# Designing a minibinder for a Curvibacter STAS/SEC14 domain-containing protein

The target is a STAS/SEC14 domain-containing protein from Curvibacter, and the sequence used here may represent a single domain of it.

Target sequence: MPDSTPIYSDQFGPRKFKPHGRVTYEYSGKMLWANAIGPFNQELMAAVLEMARIAFPVMTAQGPWVHICTFHESALCSPEVLTDLGSALSEMARGGVAPQAMAFVLPAAVEGSALMGPLYAKVFQGTGVPFAHFADRDAACAWVESVFGAWQSPTDTRP

The site combines loop residues, including Pro39, Leu76 to Ser78, Glu111 and Gly112, with helical residues such as Pro79, Ala114, Leu115, Pro118 and Lys122. An 82-residue minibinder meets it with two helices.

Starting binder: SEESDEAREEAREQIQDLLEQAREYRSELREFIAESERRLRRMRRRGEGGSPEAERIEEEKEMKEELLEILDALEELLKAML

Here is the predicted structure of the unmutated complex.
């Protein structure tokens, strides 16, 4: 499999309305990196979910994996977008294609970080996917690596 | 039970904290929009209203106005959870 192949939300088809923000994926080994440029509307969330429905099974087929999403500009989204995200994540978790850990990087300078961190955490709480949010990327990386390390102990076997 | 009452009180406090944060972001957005309007007015007086910088400020202001609508919806959600 290729080491890293960028996947962009725009790759999943044209929209009649341009998405508000943009989410890009970068794949590297066990890590799926995302950069999310908010704010998030329904059109962007639909495109992101189409990306996830393709990427998450591919990542899962290659073994246990982790996901880090870094937010830029704004983390704000509507309650309907939160609901759509939670429903899709729950569906993917039940289907066995969710990551072993998901972290959001919500720097203080990104608009809405203090409000949205706890709200995103409530979304993930219902999914069963281990989740945490952090102000900086290094903390997020350390956390997902610790969760992944516990999963990949020398005696572990893949489910 | 006492354990159920404690969980309910903790959840309510968490929701109230989030509601306060939403109100703070609303205030920040309104201030940003007001400053953007002042900058645009000054630029128009200098004949720079059609400049690339004025267009960028206008676009950013419009995005923040959309965010006020999103915050209104988030505040309604949080209030309903109380």
């Amino acid at each position: 499999m290729p080491d890293s192949t960028p996947i962009y939300s725009d790759q999943f088809g044209p929209r009649k309305f341009k998405p508000h923000g943009r989410v890009t994926y970068e794949y590297s080994g066990k890590m799926l990196w995302a950069n999310a440029i908010g704010p998030f509307n329904q059109e962007l969330m639909a495109a992101v979910l189409e990306m996830a429905r393709i990427a998450f099974p591919v990542m899962t087929a290659q073994g246990p994996w982790v996901h880090i999403c870094t937010f830029h500009e704004s983390a704000l989204c509507s309650p309907e977008v939160l609901t759509d995200l939670g429903s899709a994540l729950s569906e993917m978790a039940r289907g066995g294609v969710a990551p072993q850990a998901m972290a959001f990087v919500l720097p203080a300078a990104v608009e809405g970080s203090a409000l949205m961190g706890p709200l995103y955490a409530k979304v993930f709480q219902g999914t069963g996917v281990p989740f945490a949010h952090f102000a900086d990327r290094d903390a997020a990386c350390a956390w997902v690596e610790s969760v992944f390390g516990a999963w990949q102990s020398p005696t572990d076997t893949r489910p | 039970s006492e354990e159920s009452d404690e969980a309910r009180e903790e959840a309510r406090e968490q929701i109230q904290d989030l509601l306060e944060q939403a109100r703070e972001y609303r205030s920040e957005l309104r201030e940003f929009i007001a400053e953007s309007e002042r900058r645009l007015r000054r630029m128009r007086r200098r004949g720079e209203g059609g400049s690339p910088e004025a267009e960028r400020i206008e676009e950013e202001k419009e995005m923040k106005e959309e965010l006020l609508e999103i915050l209104d919806a988030l505040e309604e959600l949080l209030k309903a959870m109380l």

All structures and binding effects described here come from computation, and none is an experimental result. Each design makes one edit to the incumbent, the best binder so far, and is compared with it.

## Leucine in place of Gln21

With leucine in place of Gln21 on the binder's first helix, the modelled interaction gets much stronger. Glutamine lies against target Ala114 and Leu115 and hydrogen-bonds to the Leu115 backbone. Leucine gives up that bond but keeps both neighbours, suggesting that a nonpolar match matters more here. This design becomes the incumbent.

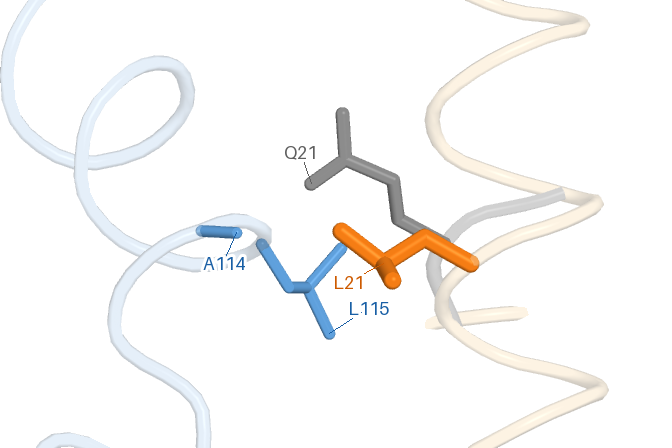
Leucine (orange) in place of binder Gln21 (gray), beside target Ala114 and Leu115 (blue). The close-ups each come from a single predicted structure, whose polar contacts are dashed; the discussion ignores those that don't recur across predictions.

## Phenylalanine in place of Leu78

Phenylalanine in place of Leu78, on the second helix, is strongly disfavored by the calculation. Leucine only grazes target Leu115 and Leu119, and the phenylalanine variant cannot be placed reliably on the target. Light contact apparently does not imply room for a ring, and Leu78 stays.

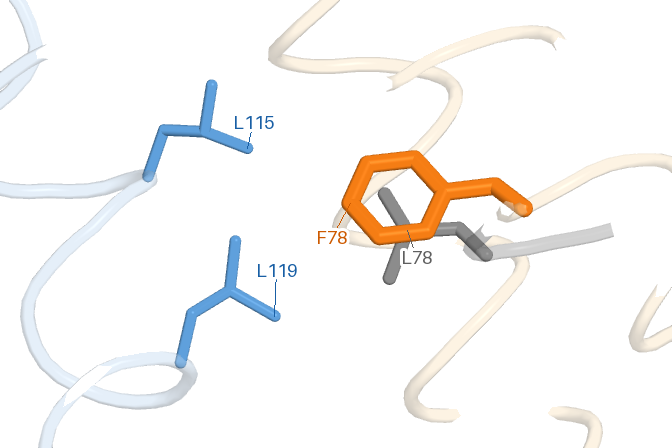
Phenylalanine in place of binder Leu78, with target Leu115 and Leu119.

## Valine in place of Ala73

Predicted binding is sharply reduced by valine in place of Ala73. Alanine's methyl group rests on target Pro79, whereas valine leaves the binding arrangement uncertain. Its branched side chain may crowd the proline, and it also suits a helix less well. Alanine is retained.

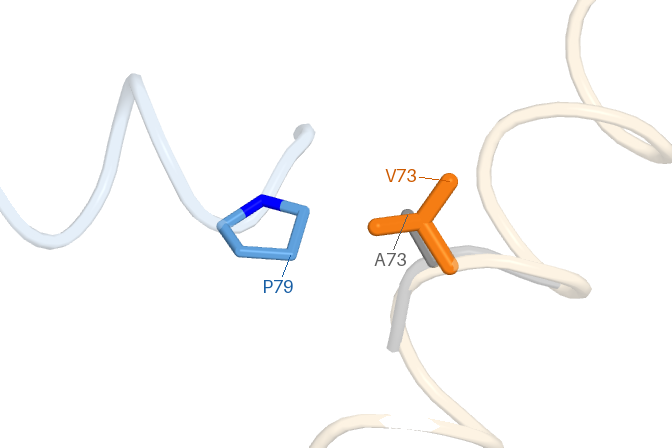
Valine in place of binder Ala73, with target Pro79.

## Methionine in place of Leu21

The design with methionine in place of Leu21 scores below the incumbent. Both side chains touch target Ala114 and Leu115, so the contacts do not explain the difference. Leucine, which is kept, may fit this patch better than the longer, more flexible methionine.

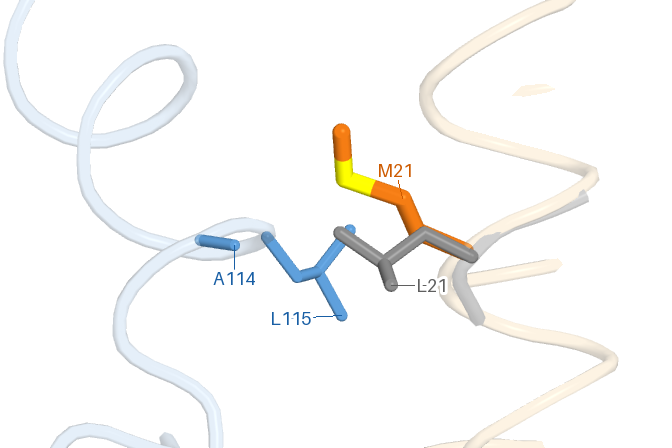
Methionine in place of binder Leu21, with target Ala114 and Leu115.

## Phenylalanine in place of Leu67

Phenylalanine in place of Leu67 is predicted to impair binding severely. From the second helix, leucine reaches both Pro39 and Leu76 in the target's loops. No dependable complex emerges with phenylalanine, perhaps because its broad, rigid ring cannot fit the same space. The edit is dropped.

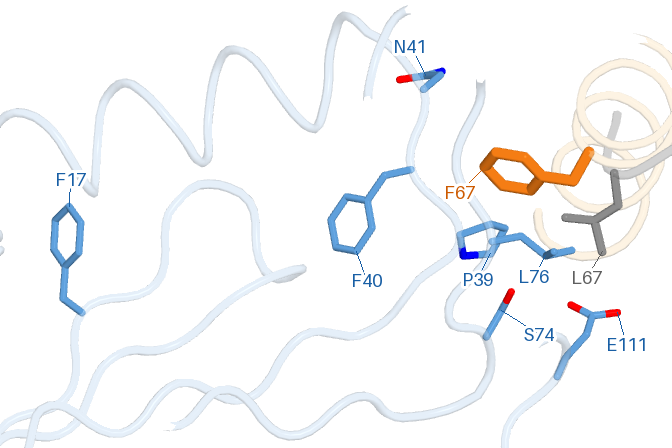
Phenylalanine in place of binder Leu67, among target residues including Pro39, Leu76 and Glu111.

## Phenylalanine in place of Met81

The modelled interaction gets much weaker with phenylalanine in place of Met81, near the binder's C-terminus. Methionine lies along target Lys122, while phenylalanine finds no consistent partner. A flexible chain probably follows the lysine's hydrocarbon stem more easily than a ring does. Met81 remains.

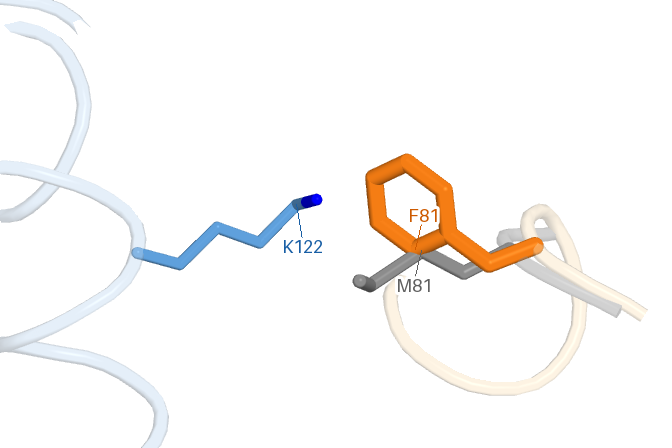
Phenylalanine in place of binder Met81, with target Lys122.

## Tryptophan in place of Tyr25

Tryptophan in place of Tyr25, on the first helix, scores far below the incumbent. Tyrosine sits against target Gly112 and Leu115, but with tryptophan the binder's position becomes unreliable. The larger ring system may be too bulky so close to the target backbone, and it is not adopted.

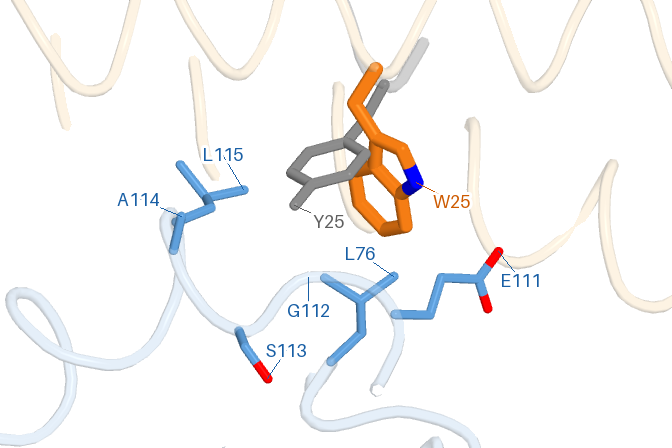
Tryptophan in place of binder Tyr25, beside target Leu76 and the stretch from Glu111 to Leu115.

## Aspartate in place of Tyr25

Predicted binding is improved by aspartate in place of Tyr25. Where tyrosine presses against target Gly112 and Leu115, aspartate only brushes those residues and Leu76. No new bond accounts for the gain, though a short, polar side chain may let the helix settle more comfortably. Asp25 joins Leu21 in the incumbent.

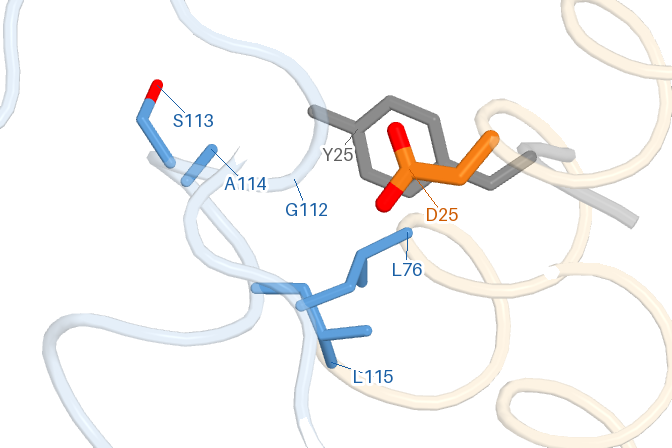
Aspartate in place of binder Tyr25, beside target Leu76 and the stretch from Gly112 to Leu115.

## Valine in place of Glu66

The calculation strongly disfavors valine in place of Glu66 on the second helix. Neither residue keeps a regular contact with the target, so the interface offers no direct explanation. Losing a charged, helix-friendly residue might unsettle the binder itself. Glutamate is kept.

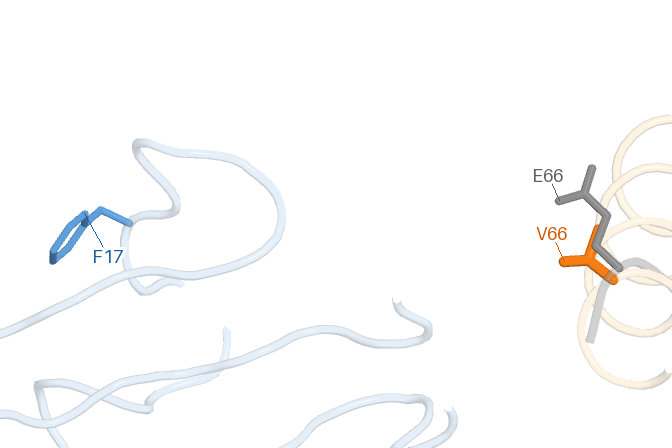
Valine in place of binder Glu66, with target Phe17.

## Tryptophan in place of Met63

With tryptophan in place of Met63, predicted binding is greatly reduced. In the incumbent, methionine touches target His20 and Pro39. Tryptophan keeps only Pro39, while binder Leu71 gains contact with target Leu76. The bulky ring may shift the second helix into a poorer fit, and Met63 stays.

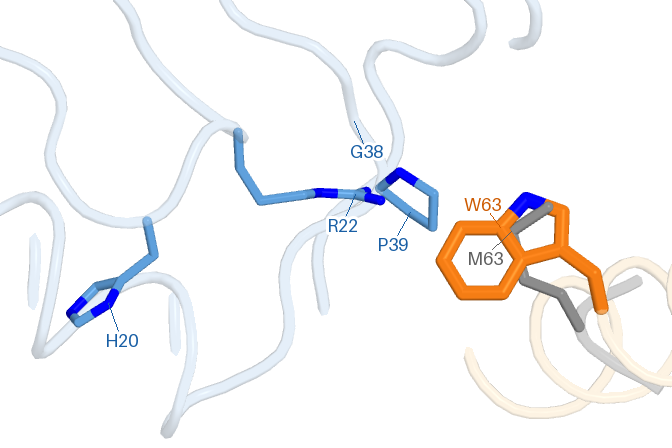
Tryptophan in place of binder Met63, with target His20, Arg22, Gly38 and Pro39.

## Valine in place of Ile70

Valine in place of Ile70 is predicted to improve binding. Both residues lie against target Cys77 and Ser78, so the gain involves no change of partners. Valine has the same branching with one carbon fewer, which may let the second helix sit more snugly against this loop. Val70 is carried forward with Leu21 and Asp25.

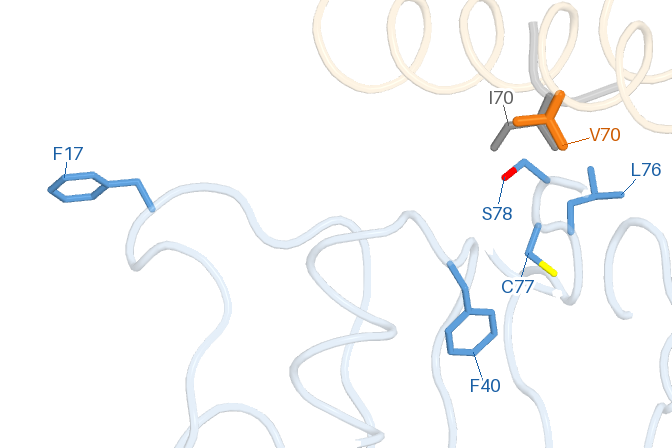
Valine in place of binder Ile70, near target residues including Leu76, Cys77 and Ser78.

## Aspartate in place of Glu59

Predicted binding is essentially unchanged with aspartate in place of Glu59. Glutamate makes only glancing contact with target Lys18, whereas aspartate forms a salt bridge with it. Such a pair at the edge of an interface may earn little, since water already solvates both charges. The incumbent keeps Glu59.

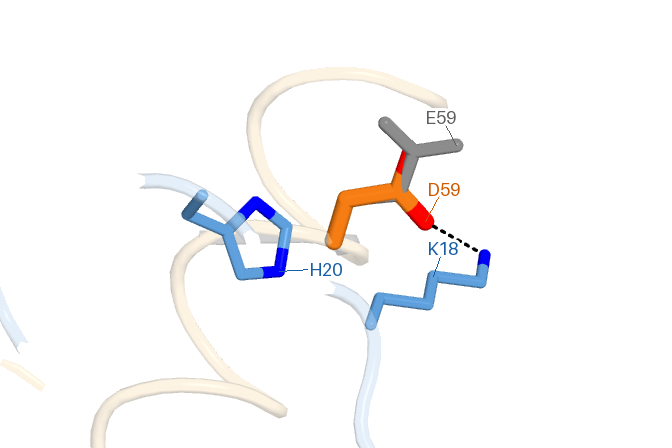
Aspartate in place of binder Glu59, with target Lys18 and His20 and the old binder overlaid on the new pose.

## Leucine in place of Asp25

The modelled interaction gets weaker with leucine in place of Asp25. Aspartate skims target Leu76, Gly112 and Leu115, while leucine settles against Leu76. Binder Leu74 gains target Met116, but binder Leu21 loses target Leu115, which may be the costlier change. As with the aromatic residues, greater bulk and hydrophobicity seem unhelpful here, and Asp25 remains.

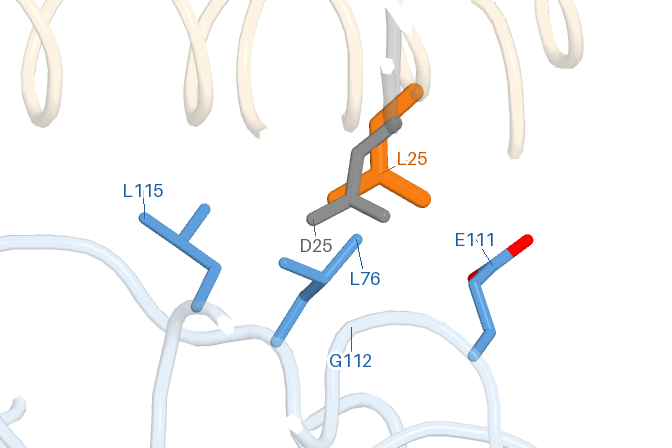
Leucine in place of binder Asp25, with target Leu76, Glu111, Gly112 and Leu115.

## Lysine in place of Leu18

Lysine in place of Leu18, on the first helix, is heavily disfavored by the calculation. Leucine covers target Leu115 and Pro118, but lysine reaches only Pro118, and binder Ala22 also loses Leu115. A charged group beside this nonpolar patch probably loosens the helix's hold. Leucine is retained.

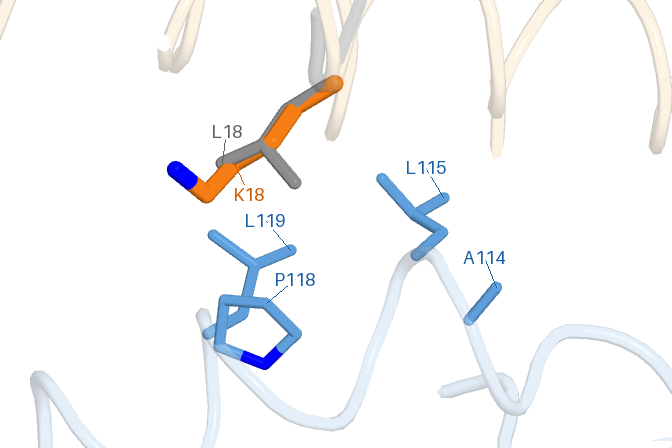
Lysine in place of binder Leu18, with target Ala114, Leu115, Pro118 and Leu119.

## Glutamine in place of Met63

The design with glutamine in place of Met63 scores about level with the incumbent. Glutamine rests on target Pro39, as methionine does. Taken with the tryptophan result, this suggests that a slender, flexible shape matters more here than polarity. Met63 is left in place.

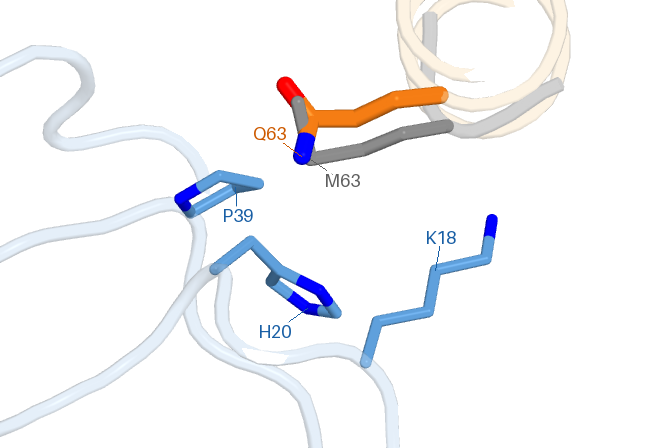
Glutamine in place of binder Met63, with target Lys18, His20 and Pro39.

## Threonine in place of Leu67

Predicted binding is much reduced with threonine in place of Leu67. Threonine still touches target Pro39 and Leu76, and binder Val70 gains contact with Leu76, so no lost partner explains the drop. The smaller, polar residue probably fills this hydrophobic space poorly. The edit is discarded.

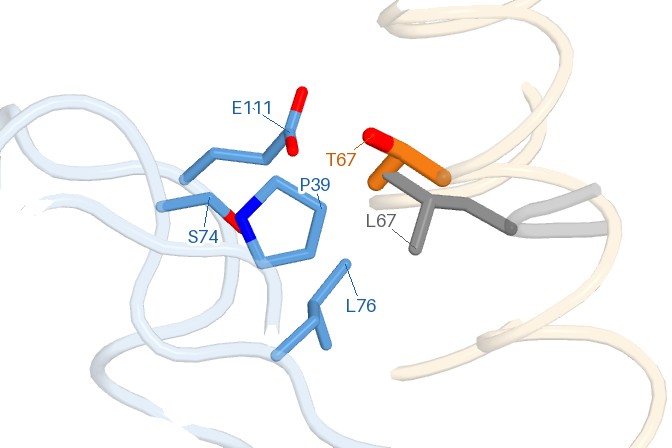
Threonine in place of binder Leu67, with target Pro39, Ser74, Leu76 and Glu111.

## Phenylalanine in place of Leu67, with Asp25 and Val70 present

Phenylalanine in place of Leu67, now in a binder carrying Asp25 and Val70, again scores far below the incumbent. Leucine's contacts with target Pro39 and Leu76 give way to a complex that cannot be modelled with confidence. Shortening nearby residue 70 does not appear to make room for the ring, so Leu67 stays.

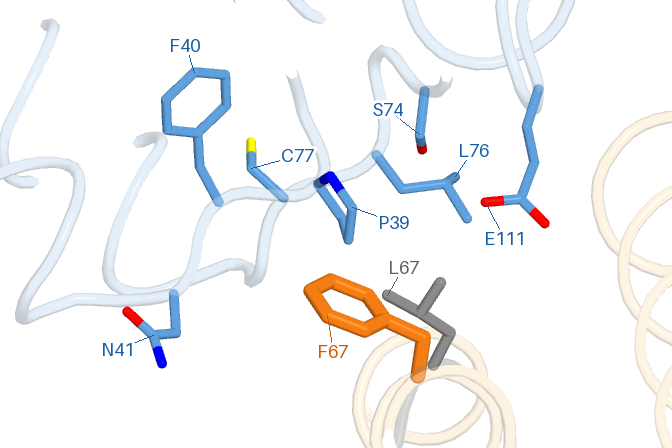
Phenylalanine in place of binder Leu67, among target residues including Pro39, Leu76 and Cys77.

## The final design and what the target wants

The best design overall carries leucine in place of Gln21, aspartate in place of Tyr25 and valine in place of Ile70. Its predicted binding is greatly improved over the starting binder's, and its interface is modelled with confidence.

Final binder: SEESDEAREEAREQIQDLLELAREDRSELREFIAESERRLRRMRRRGEGGSPEAERIEEEKEMKEELLEVLDALEELLKAML

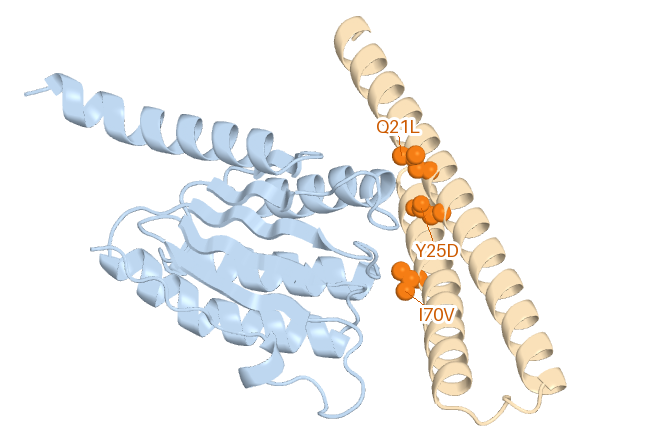
The final complex, with the target in pale blue, the binder in pale orange and side chains that differ from the start as orange spheres.

The predictions favor a largely aliphatic interface with closely matched side-chain sizes. On the binder's first helix, Leu18, Leu21 and Ala22 gather around target Leu115. Leucine is preferred to lysine at position 18, and to glutamine or methionine at 21. Position 25 does best with short, polar aspartate, despite its minimal contact.

On the second helix, the calculation favors leucine at 67 against target Pro39 and Leu76, valine at 70 against Cys77 and Ser78, and small alanine at 73 against Pro79. Flexible chains suit the edges: methionine or glutamine at 63 beside target Pro39, and methionine at 81 beside Lys122. Binder Leu74 and Leu77 also meet target Pro79, and binder Lys64 forms a salt bridge with target Glu111, though none of these binder positions is tested by an edit.

The main thing to avoid is aromatic bulk, which is predicted to impair binding at binder positions 25, 63, 67, 78 and 81. Threonine at 67 and valine at 66 or 73 are also disfavored, while an added salt bridge to target Lys18 brings no clear predicted benefit.